# Tuning a minibinder against a prepilin peptidase

The target is the leader peptidase (prepilin peptidase) / N-methyltransferase of Candidatus Planktophila lacus, or possibly one domain of it.

Target sequence: MSQITPATAFTQPTTATISARIRAQRKARSLTLQDIERLSNGRIKAVVMGSYERGSRAISLARTIEIANLFTIPLSELIEESKNPERGSNDQLIFDLRKLREISLAVTGNEISKINAFVSAICARRRDWNGEILTLRSGDLDTLTLVLSAPRAAVQELLERFQLVIKVPEI

Starting binder: GVYYDSDYNEYVYEGYDENGERFIFAIMLDENNNVQTDYRDRSATVPFSSYDEAERFALRLVRILERGDVDAALREVIRALQ

Predicted complex (target, then binder):
């Protein structure tokens, strides 16, 4: 009986997601880590901020609030539930071919080899070898789940972990 | 191993402890001739009178970490704060 897992859990942000959001806010403002230290009046050392962004240092709720205040954003911008990929716009996921090439040269792995074969087949069919990006539809993602023999969430996590998907900013 | 991030003037050591758990030891040269370190939620700021002195200290820590001797790197930081 204790083996049953609820099917309808919230999608909480991971530590990596929160770290990435913090970095994105800093980068969006063209601030250096040392600028953060100055703006915080020394309360957040530059090296510590770097550790938060890398996810190598645990961050407290109080410190997360302080960082949100530094950026003049509501706390929810850093900690809100991880949004599902926009369901109506999932048809236009953008795959970073340059990053895939870099990872393929640096890492040997069964999943990376399968992703390479998948991408190569699509690029060959489209004859788009000059592009640095590949737009994926929802059906292409479903096909990739079959190629990797993994659930959709695991495939999305893998793609995010290797930074293989580019998010197009909404206007 | 240790890598250098020139955008932040920072050396980052990635290592594994006795239990196989990954850890990061960060060494940053800041704008005020300090060496800032961060390791397992312990940070330190070691001041120097010149950039050259700070850089020599940072590189000494890097060499110790390249040997895998995190405890020795920590002892050097503690000694420098005395």
């Amino acid at each position: 009986m204790s083996q049953i897992t609820p099917a309808t859990a919230f999608t909480q942000p991971t530590t990596a997601t929160i770290s990435a959001r913090i970095r994105a806010q800093r980068k969006a403002r063209s601030l250096t880590l040392q600028d953060i230290e100055r703006l915080s009046n020394g309360r957040i050392k530059a090296v510590v901020m770097g550790s938060y962004e890398r996810g190598s240092r645990a961050i407290s709720l109080a410190r997360t609030i302080e960082i949100a205040n530094l950026f003049t954003i509501p706390l929810s911008e850093l900690i809100e539930e991880s949004k599902n990929p926009e369901r109506g716009s999932n048809d236009q996921l953008i795959f970073d071919l340059r990053k895939l090439r870099e990872i393929s040269l640096a890492v040997t792995g069964n999943e990376i080899s399968k992703i390479n074969a998948f991408v190569s087949a699509i690029c060959a069919r489209r004859r788009d070898w000059n592009g640095e990006i590949l737009t994926l539809r929802s059906g292409d993602l479903d096909t990739l789940t079959l190629v990797l023999s993994a659930p959709r969430a695991a495939v999305q996590e893998l793609l995010e972990r290797f930074q293989l998907v580019i998010k197009v900013p909404e206007i | 191993g240790v890598y250098y991030d020139s955008d932040y003037n920072e050396y980052v050591y990635e290592g594994y402890d006795e239990n196989g758990e990954r850890f990061i030891f960060a060494i940053m040269l800041d704008e005020n001739n300090n060496v800032q370190t961060d390791y397992r939620d312990r940070s330190a700021t070691v001041p120097f009178s010149s950039y050259d002195e700070a850089e020599r200290f940072a590189l000494r820590l890097v060499r110790i970490l390249e040997r895998g001797d995190v405890d020795a790197a920590l002892r050097e930081v503690i000694r420098a704060l005395q």

All structures and outcomes here are computed rather than measured, by predicting each complex and assessing its interface.

## Around target R54 and R57

The binder is first altered by E to M at position 10, where the glutamate on strand 2 forms a salt bridge with target R54. Its predicted grip tightens greatly, and the mutation is kept. M10 lies against target V47 and G50, while binder Y3, D5 and Y8 take up contacts with R54. Adding nonpolar packing while keeping that arginine engaged probably outweighs the losses, which include binder E31's salt bridge to target R38.

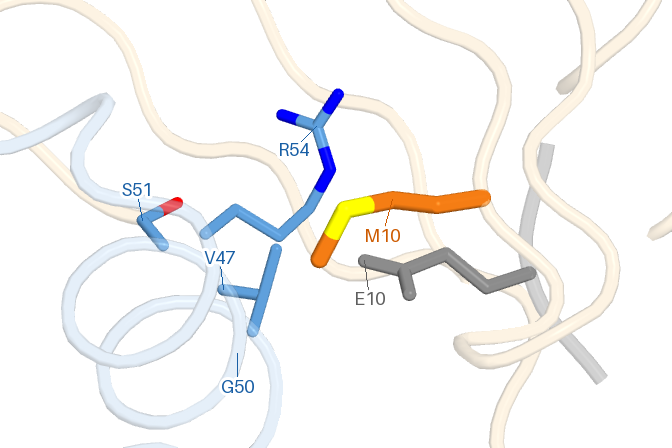
E to M at position 10, with the old side chain gray, the new one orange, and target V47, G50, S51 and R54 blue. Throughout, dashed lines are the polar contacts of just the one model drawn; a bond that most other predictions lack is treated as absent in the text.

Next comes D to G at position 41, a loop residue that only grazes target R57. According to the structural model, this decreases binding relative to the best design so far. Glycine makes just as little contact, and the backbone of binder R40 loses its hydrogen bond to R57, which may explain the decline.

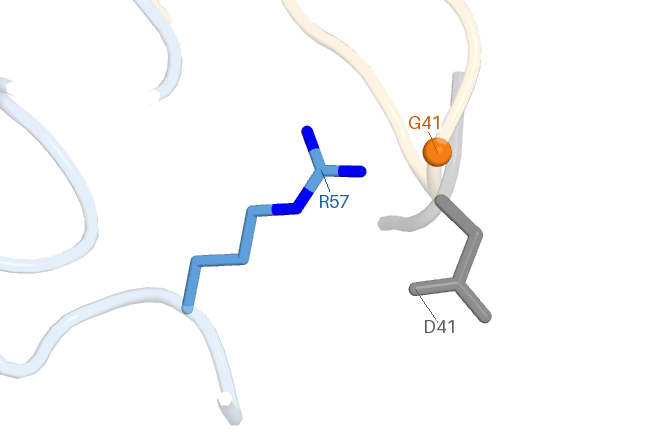
D to G at position 41, beside target R57.

M to V at position 10 shortens the side chain resting on target V47 and G50. In this variant, the modelled bond with the target is far weaker, so methionine stays. Valine merely brushes target R54, and binder Y3 and D5 lose their polar links to it. The position seems to need reach as well as nonpolar character.

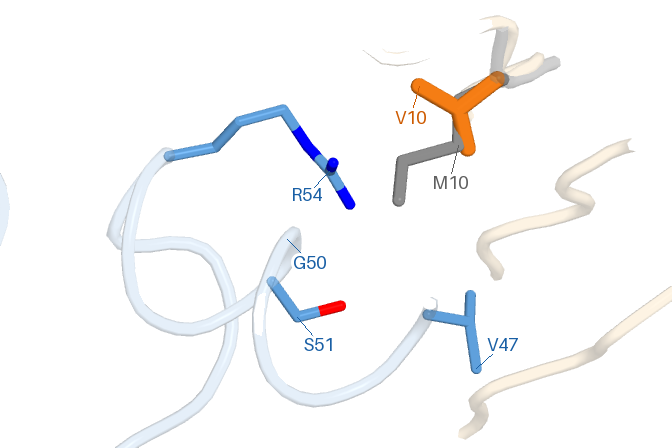
M to V at position 10, with target V47, G50, S51 and R54.

D to N at position 38 neutralizes a strand 4 residue that touches target V47, hydrogen bonds to S51 and forms a salt bridge with R57. The predicted effect, judged against the best design so far, is about neutral, and aspartate is retained. Asparagine still touches V47 and hydrogen bonds to S51 and R57, suggesting that a neutral polar group of the same size can serve.

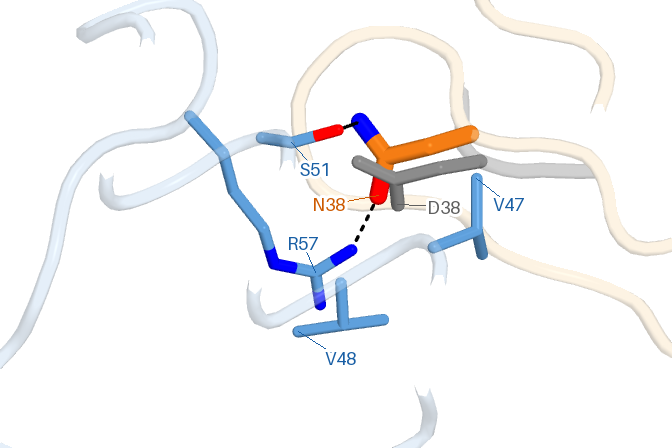
D to N at position 38, with target V47, S51 and R57.

The next variant combines I to E at position 24, E to D at position 31, D to G at position 41 and S to D at position 43. The old residues touch target S56, Q34, R57 (faintly) and K45, respectively. Together the mutations are expected to improve binding, and all are carried forward.

Binder E24 forms a salt bridge with target R54 and a hydrogen bond with S56, while binder D31 stays against target Q34. Target R57 gains a backbone hydrogen bond from binder G41 and a salt bridge from binder D43, which also touches target V48. Pairing acids with arginines is a plausible reason, though no single mutation can be credited from this variant. G41, unfavorable alone, is at least tolerated in this company.

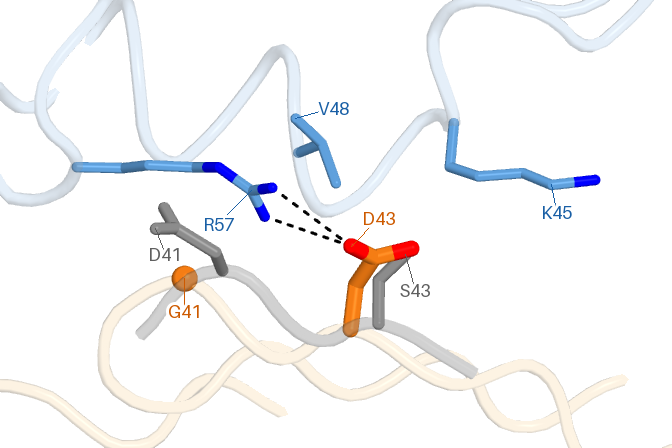
S to D at position 43 and D to G at position 41, with target K45, V48 and R57.

## The binder's sheet and the target surface from Q34 to R57

The binder is now altered by Y to W at position 3, E to F at position 24, D to N at position 31 and G to I at position 41. Between them, the old residues make polar links to target R54, S56 and R57 and touch Q34. The predicted grip loosens sharply. No reliable placement emerges, so new contacts cannot be read, but exchanging polar partners for bulk may be responsible.

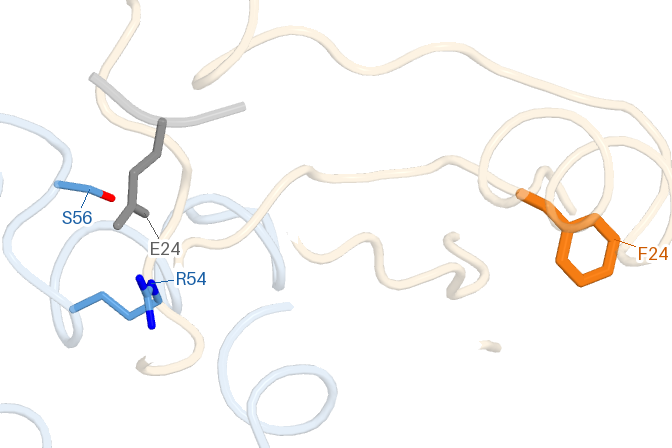
E to F at position 24, overlaid on the earlier design's pose near target R54 and S56.

Another variant carries D to L at position 7, E to D at position 24, D to F at position 30 and D to R at position 43. Binder D7, E24 and D43 form salt bridges with target R23, R54 and R57, respectively, while binder D30 sits near the like charge of target E37. According to the model, the set greatly decreases binding. The binder's position becomes uncertain, perhaps because it sheds negative charge opposite a basic surface.

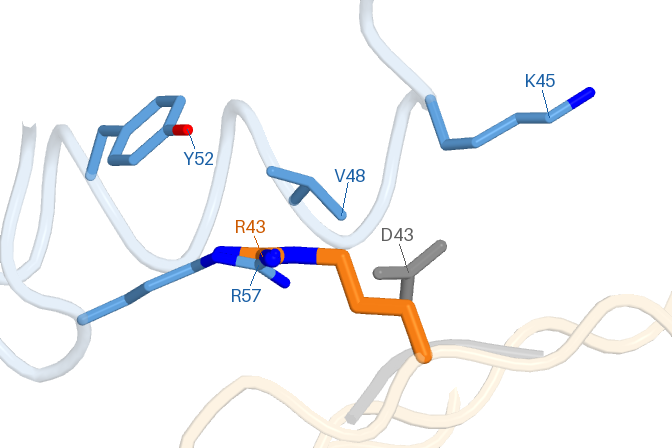
D to R at position 43, overlaid on the earlier design's pose near target K45, V48, Y52 and R57.

M to D at position 28 replaces a strand 3 residue nestled against target L33, A46 and V47. In this variant, the computed bond is far weaker than in the best design so far. Aspartate retains only V47, and new links from binder D43 and T45 to target K45 do not compensate. A short, charged side chain probably covers this nonpolar patch poorly.

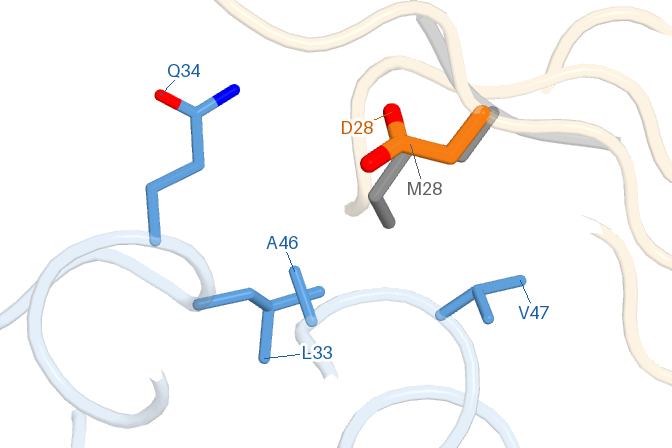
M to D at position 28, with target L33, Q34, A46 and V47.

E to L at position 24 removes the carboxylate that engages target R54 and S56. The predicted effect on binding is a reduction. Leucine still leans on S56 but makes neither the salt bridge nor the hydrogen bond. This lone mutation supports the idea that binder E24 contributes through its polar tip.

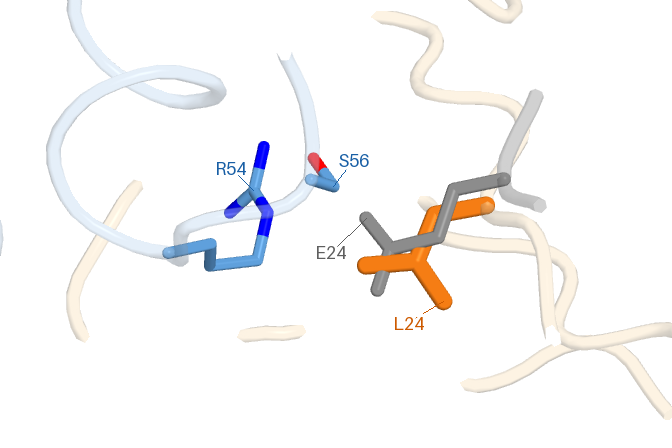
E to L at position 24, with target R54 and S56.

The following variant joins D to I at position 5, L to Y at position 29, D to Q at position 38 and G to A at position 41. Binder D5 pairs with target R54, L29 skims target Q34, D38 engages target V47, S51 and R57, and G41 hydrogen bonds to that same R57. The combination is expected to weaken binding severely. It yields no dependable arrangement of the complex; disturbing partners of both arginines is one possible cause.

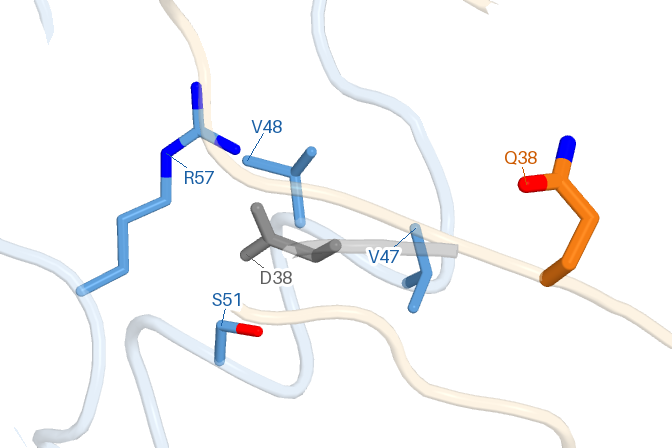
D to Q at position 38, overlaid on the earlier design's pose near target V47, S51 and R57.

## The binder's helix and first strand

The binder is altered by E to D at position 66, a helix residue with no consistent target contact. Its predicted grip stays about as it was, and the mutation is not adopted. Aspartate also makes no lasting contact, as might be expected of a conservative change away from the interface.

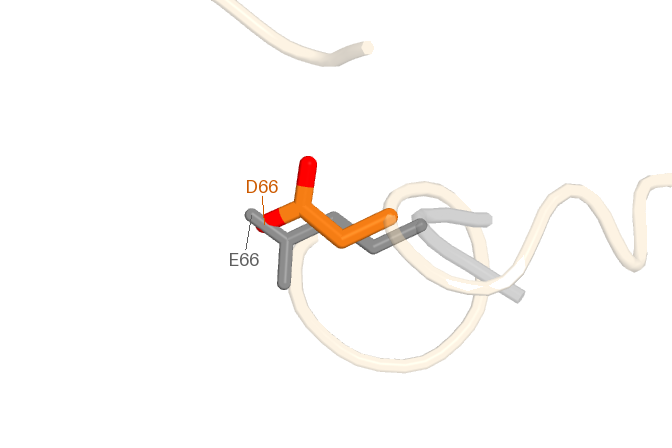
E to D at position 66, with no target residue close enough to draw.

Y to T at position 3 replaces a tyrosine that hydrogen bonds to target R54. According to the structural model, binding is essentially unaffected, and tyrosine stays. Threonine has no stable partner on the target, and binder D7 and Y8 lose polar links to target R23, while Y8 gains one to target R26. The Y3 hydrogen bond may be dispensable because R54 has other partners.

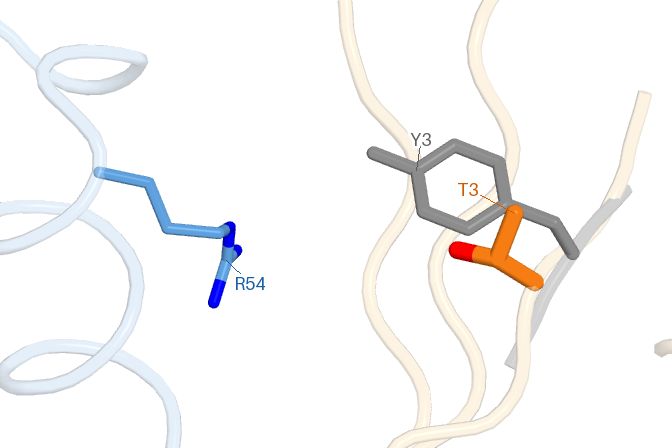
Y to T at position 3, beside target R54.

## Around target A46, V47 and V48

Next, E to A at position 24 and M to W at position 28 accompany D to Y at position 38 and D to Q at position 43. The old acids pair with target R54 and R57, and the methionine covers target L33, A46 and V47. In this variant, the predicted bond is far weaker. The model cannot place the binder with confidence; lost salt bridges and crowding by large rings could both contribute.

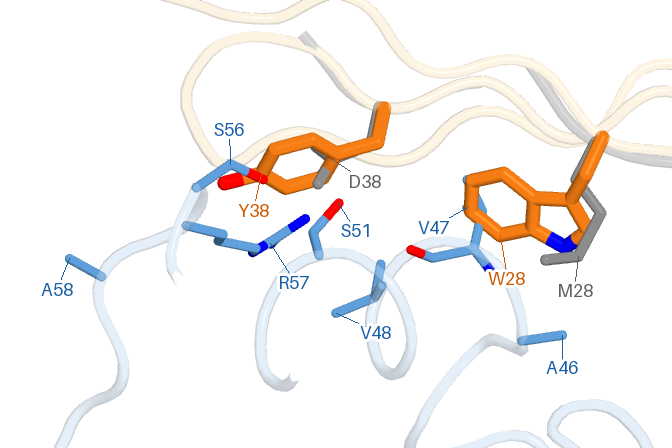
D to Y at position 38 and M to W at position 28, overlaid on the earlier design's pose near target A46, V47, S51 and R57.

Q to M at position 36 changes a strand 4 residue that hydrogen bonds to target E37 and the backbone of A46 and V47. The computed effect, judged against the best design so far, is a reduction in binding. Methionine preserves the packing against V47 but none of the hydrogen bonds, so the amide appears to matter.

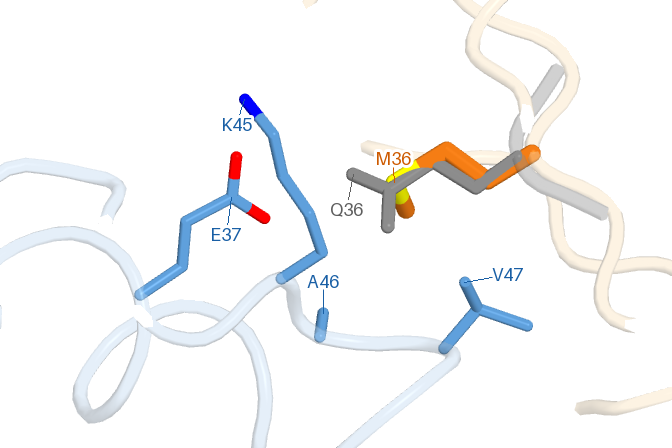
Q to M at position 36, with target E37, A46 and V47.

D to K at position 43 reverses the charge of the strand 5 residue that touches target V48 and pairs with R57. This is expected to weaken binding greatly. There is no trustworthy pose to inspect, but repulsion from target R57 and K45 is a reasonable inference, consistent with the earlier variant carrying arginine here.

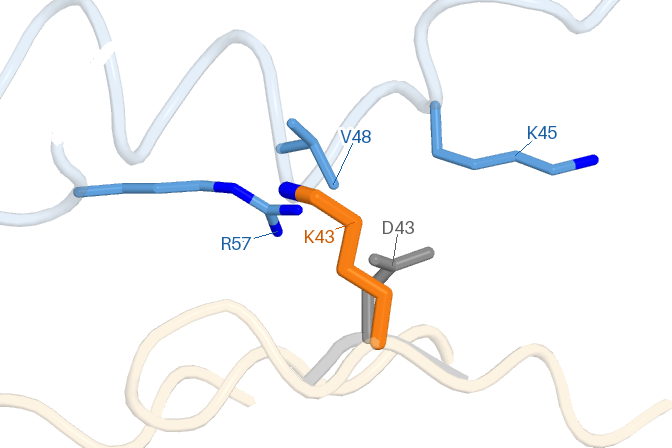
D to K at position 43, overlaid on the earlier design's pose near target K45, V48 and R57.

## Between target R54 and R23

The binder is altered by V to L at position 12, a strand 2 residue resting against target R54. Its predicted grip tightens, making this the best design so far. Leucine touches the same arginine, while binder D7 and D31 gain salt bridges to target K27 and R38, respectively, and binder Y8 gains a hydrogen bond to target E53. The larger side chain may adjust how the binder sits, though its own contacts do not explain the gain.

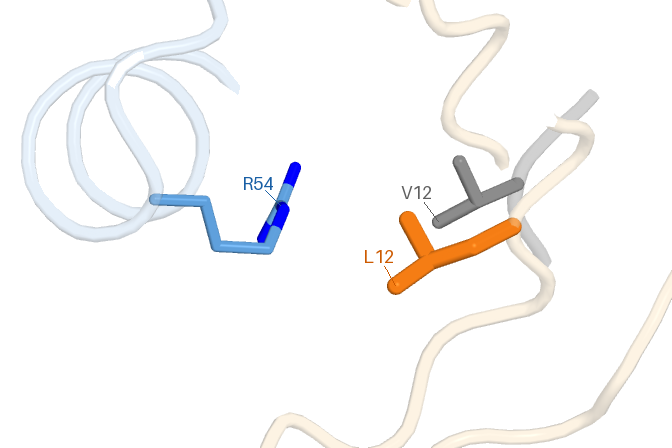
V to L at position 12, beside target R54.

Onto this design go Y to E at position 8, R to Y at position 22, G to Q at position 41 and T to Y at position 45. Binder Y8 touches target R23, L33, G50, E53 and R54, whereas binder R22 has no regular partner. Binder G41 hydrogen bonds to target R57, and binder T45 grazes target K45. According to the structural model, the set decreases binding, and it is not kept.

Binder E8 pairs with target R26 and holds on to L33, while binder Y22 remains unengaged. Binder Q41 touches target R57 without the backbone hydrogen bond, and binder Y45 lies against target K45. Losing the broad contact of the ring at position 8 may be the cost, but that mutation is not tested alone.

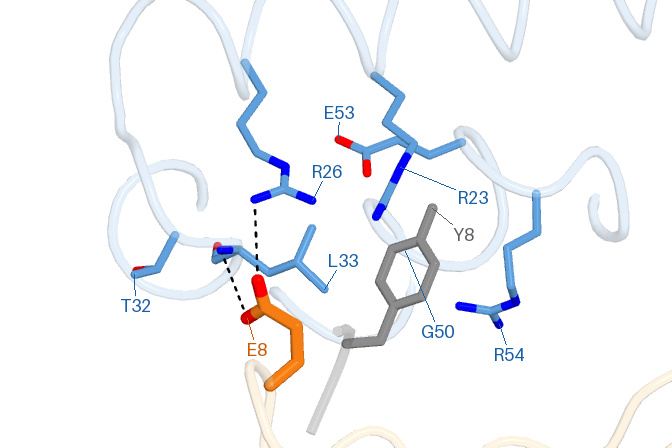
Y to E at position 8, with target R23, R26, L33, G50, E53 and R54.

## The whole interface

The best design overall carries M10, L12, E24, D31, G41 and D43. It is predicted to bind far better than the starting binder, with a confidently modelled interface.

Final binder: GVYYDSDYNMYLYEGYDENGERFEFAIMLDDNNNVQTDYRGRDATVPFSSYDEAERFALRLVRILERGDVDAALREVIRALQ

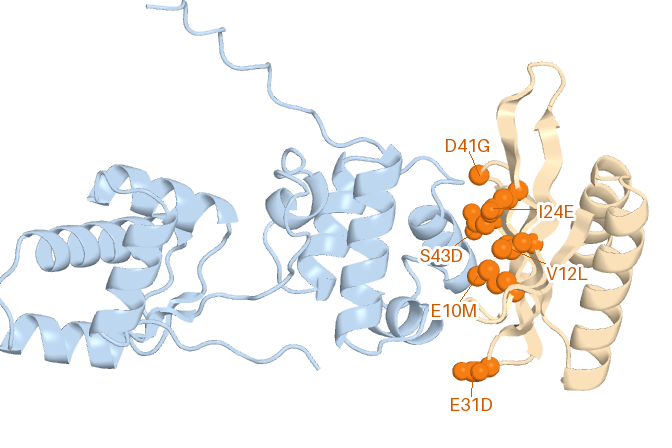
The final complex, with the target pale blue, the binder pale orange and side chains that differ from the start as orange spheres.

The predictions favor nonpolar packing around target V47, flanked by acids facing the target's basic residues. On the binder, that means long nonpolar side chains at M10 and M28, leucine over valine at position 12, and E24 and D43 opposite target R54 and R57. They also favor a hydrogen-bonding amide at binder position 36 and a small polar residue, D or N, at 38. Binder D7, Y8, D31 and G41 add loop contacts whose individual value is less certain.

The predictions argue against valine or glutamate at binder position 10, a short acid at 28, nonpolar replacements at 24 or 36, and a positive charge at 43.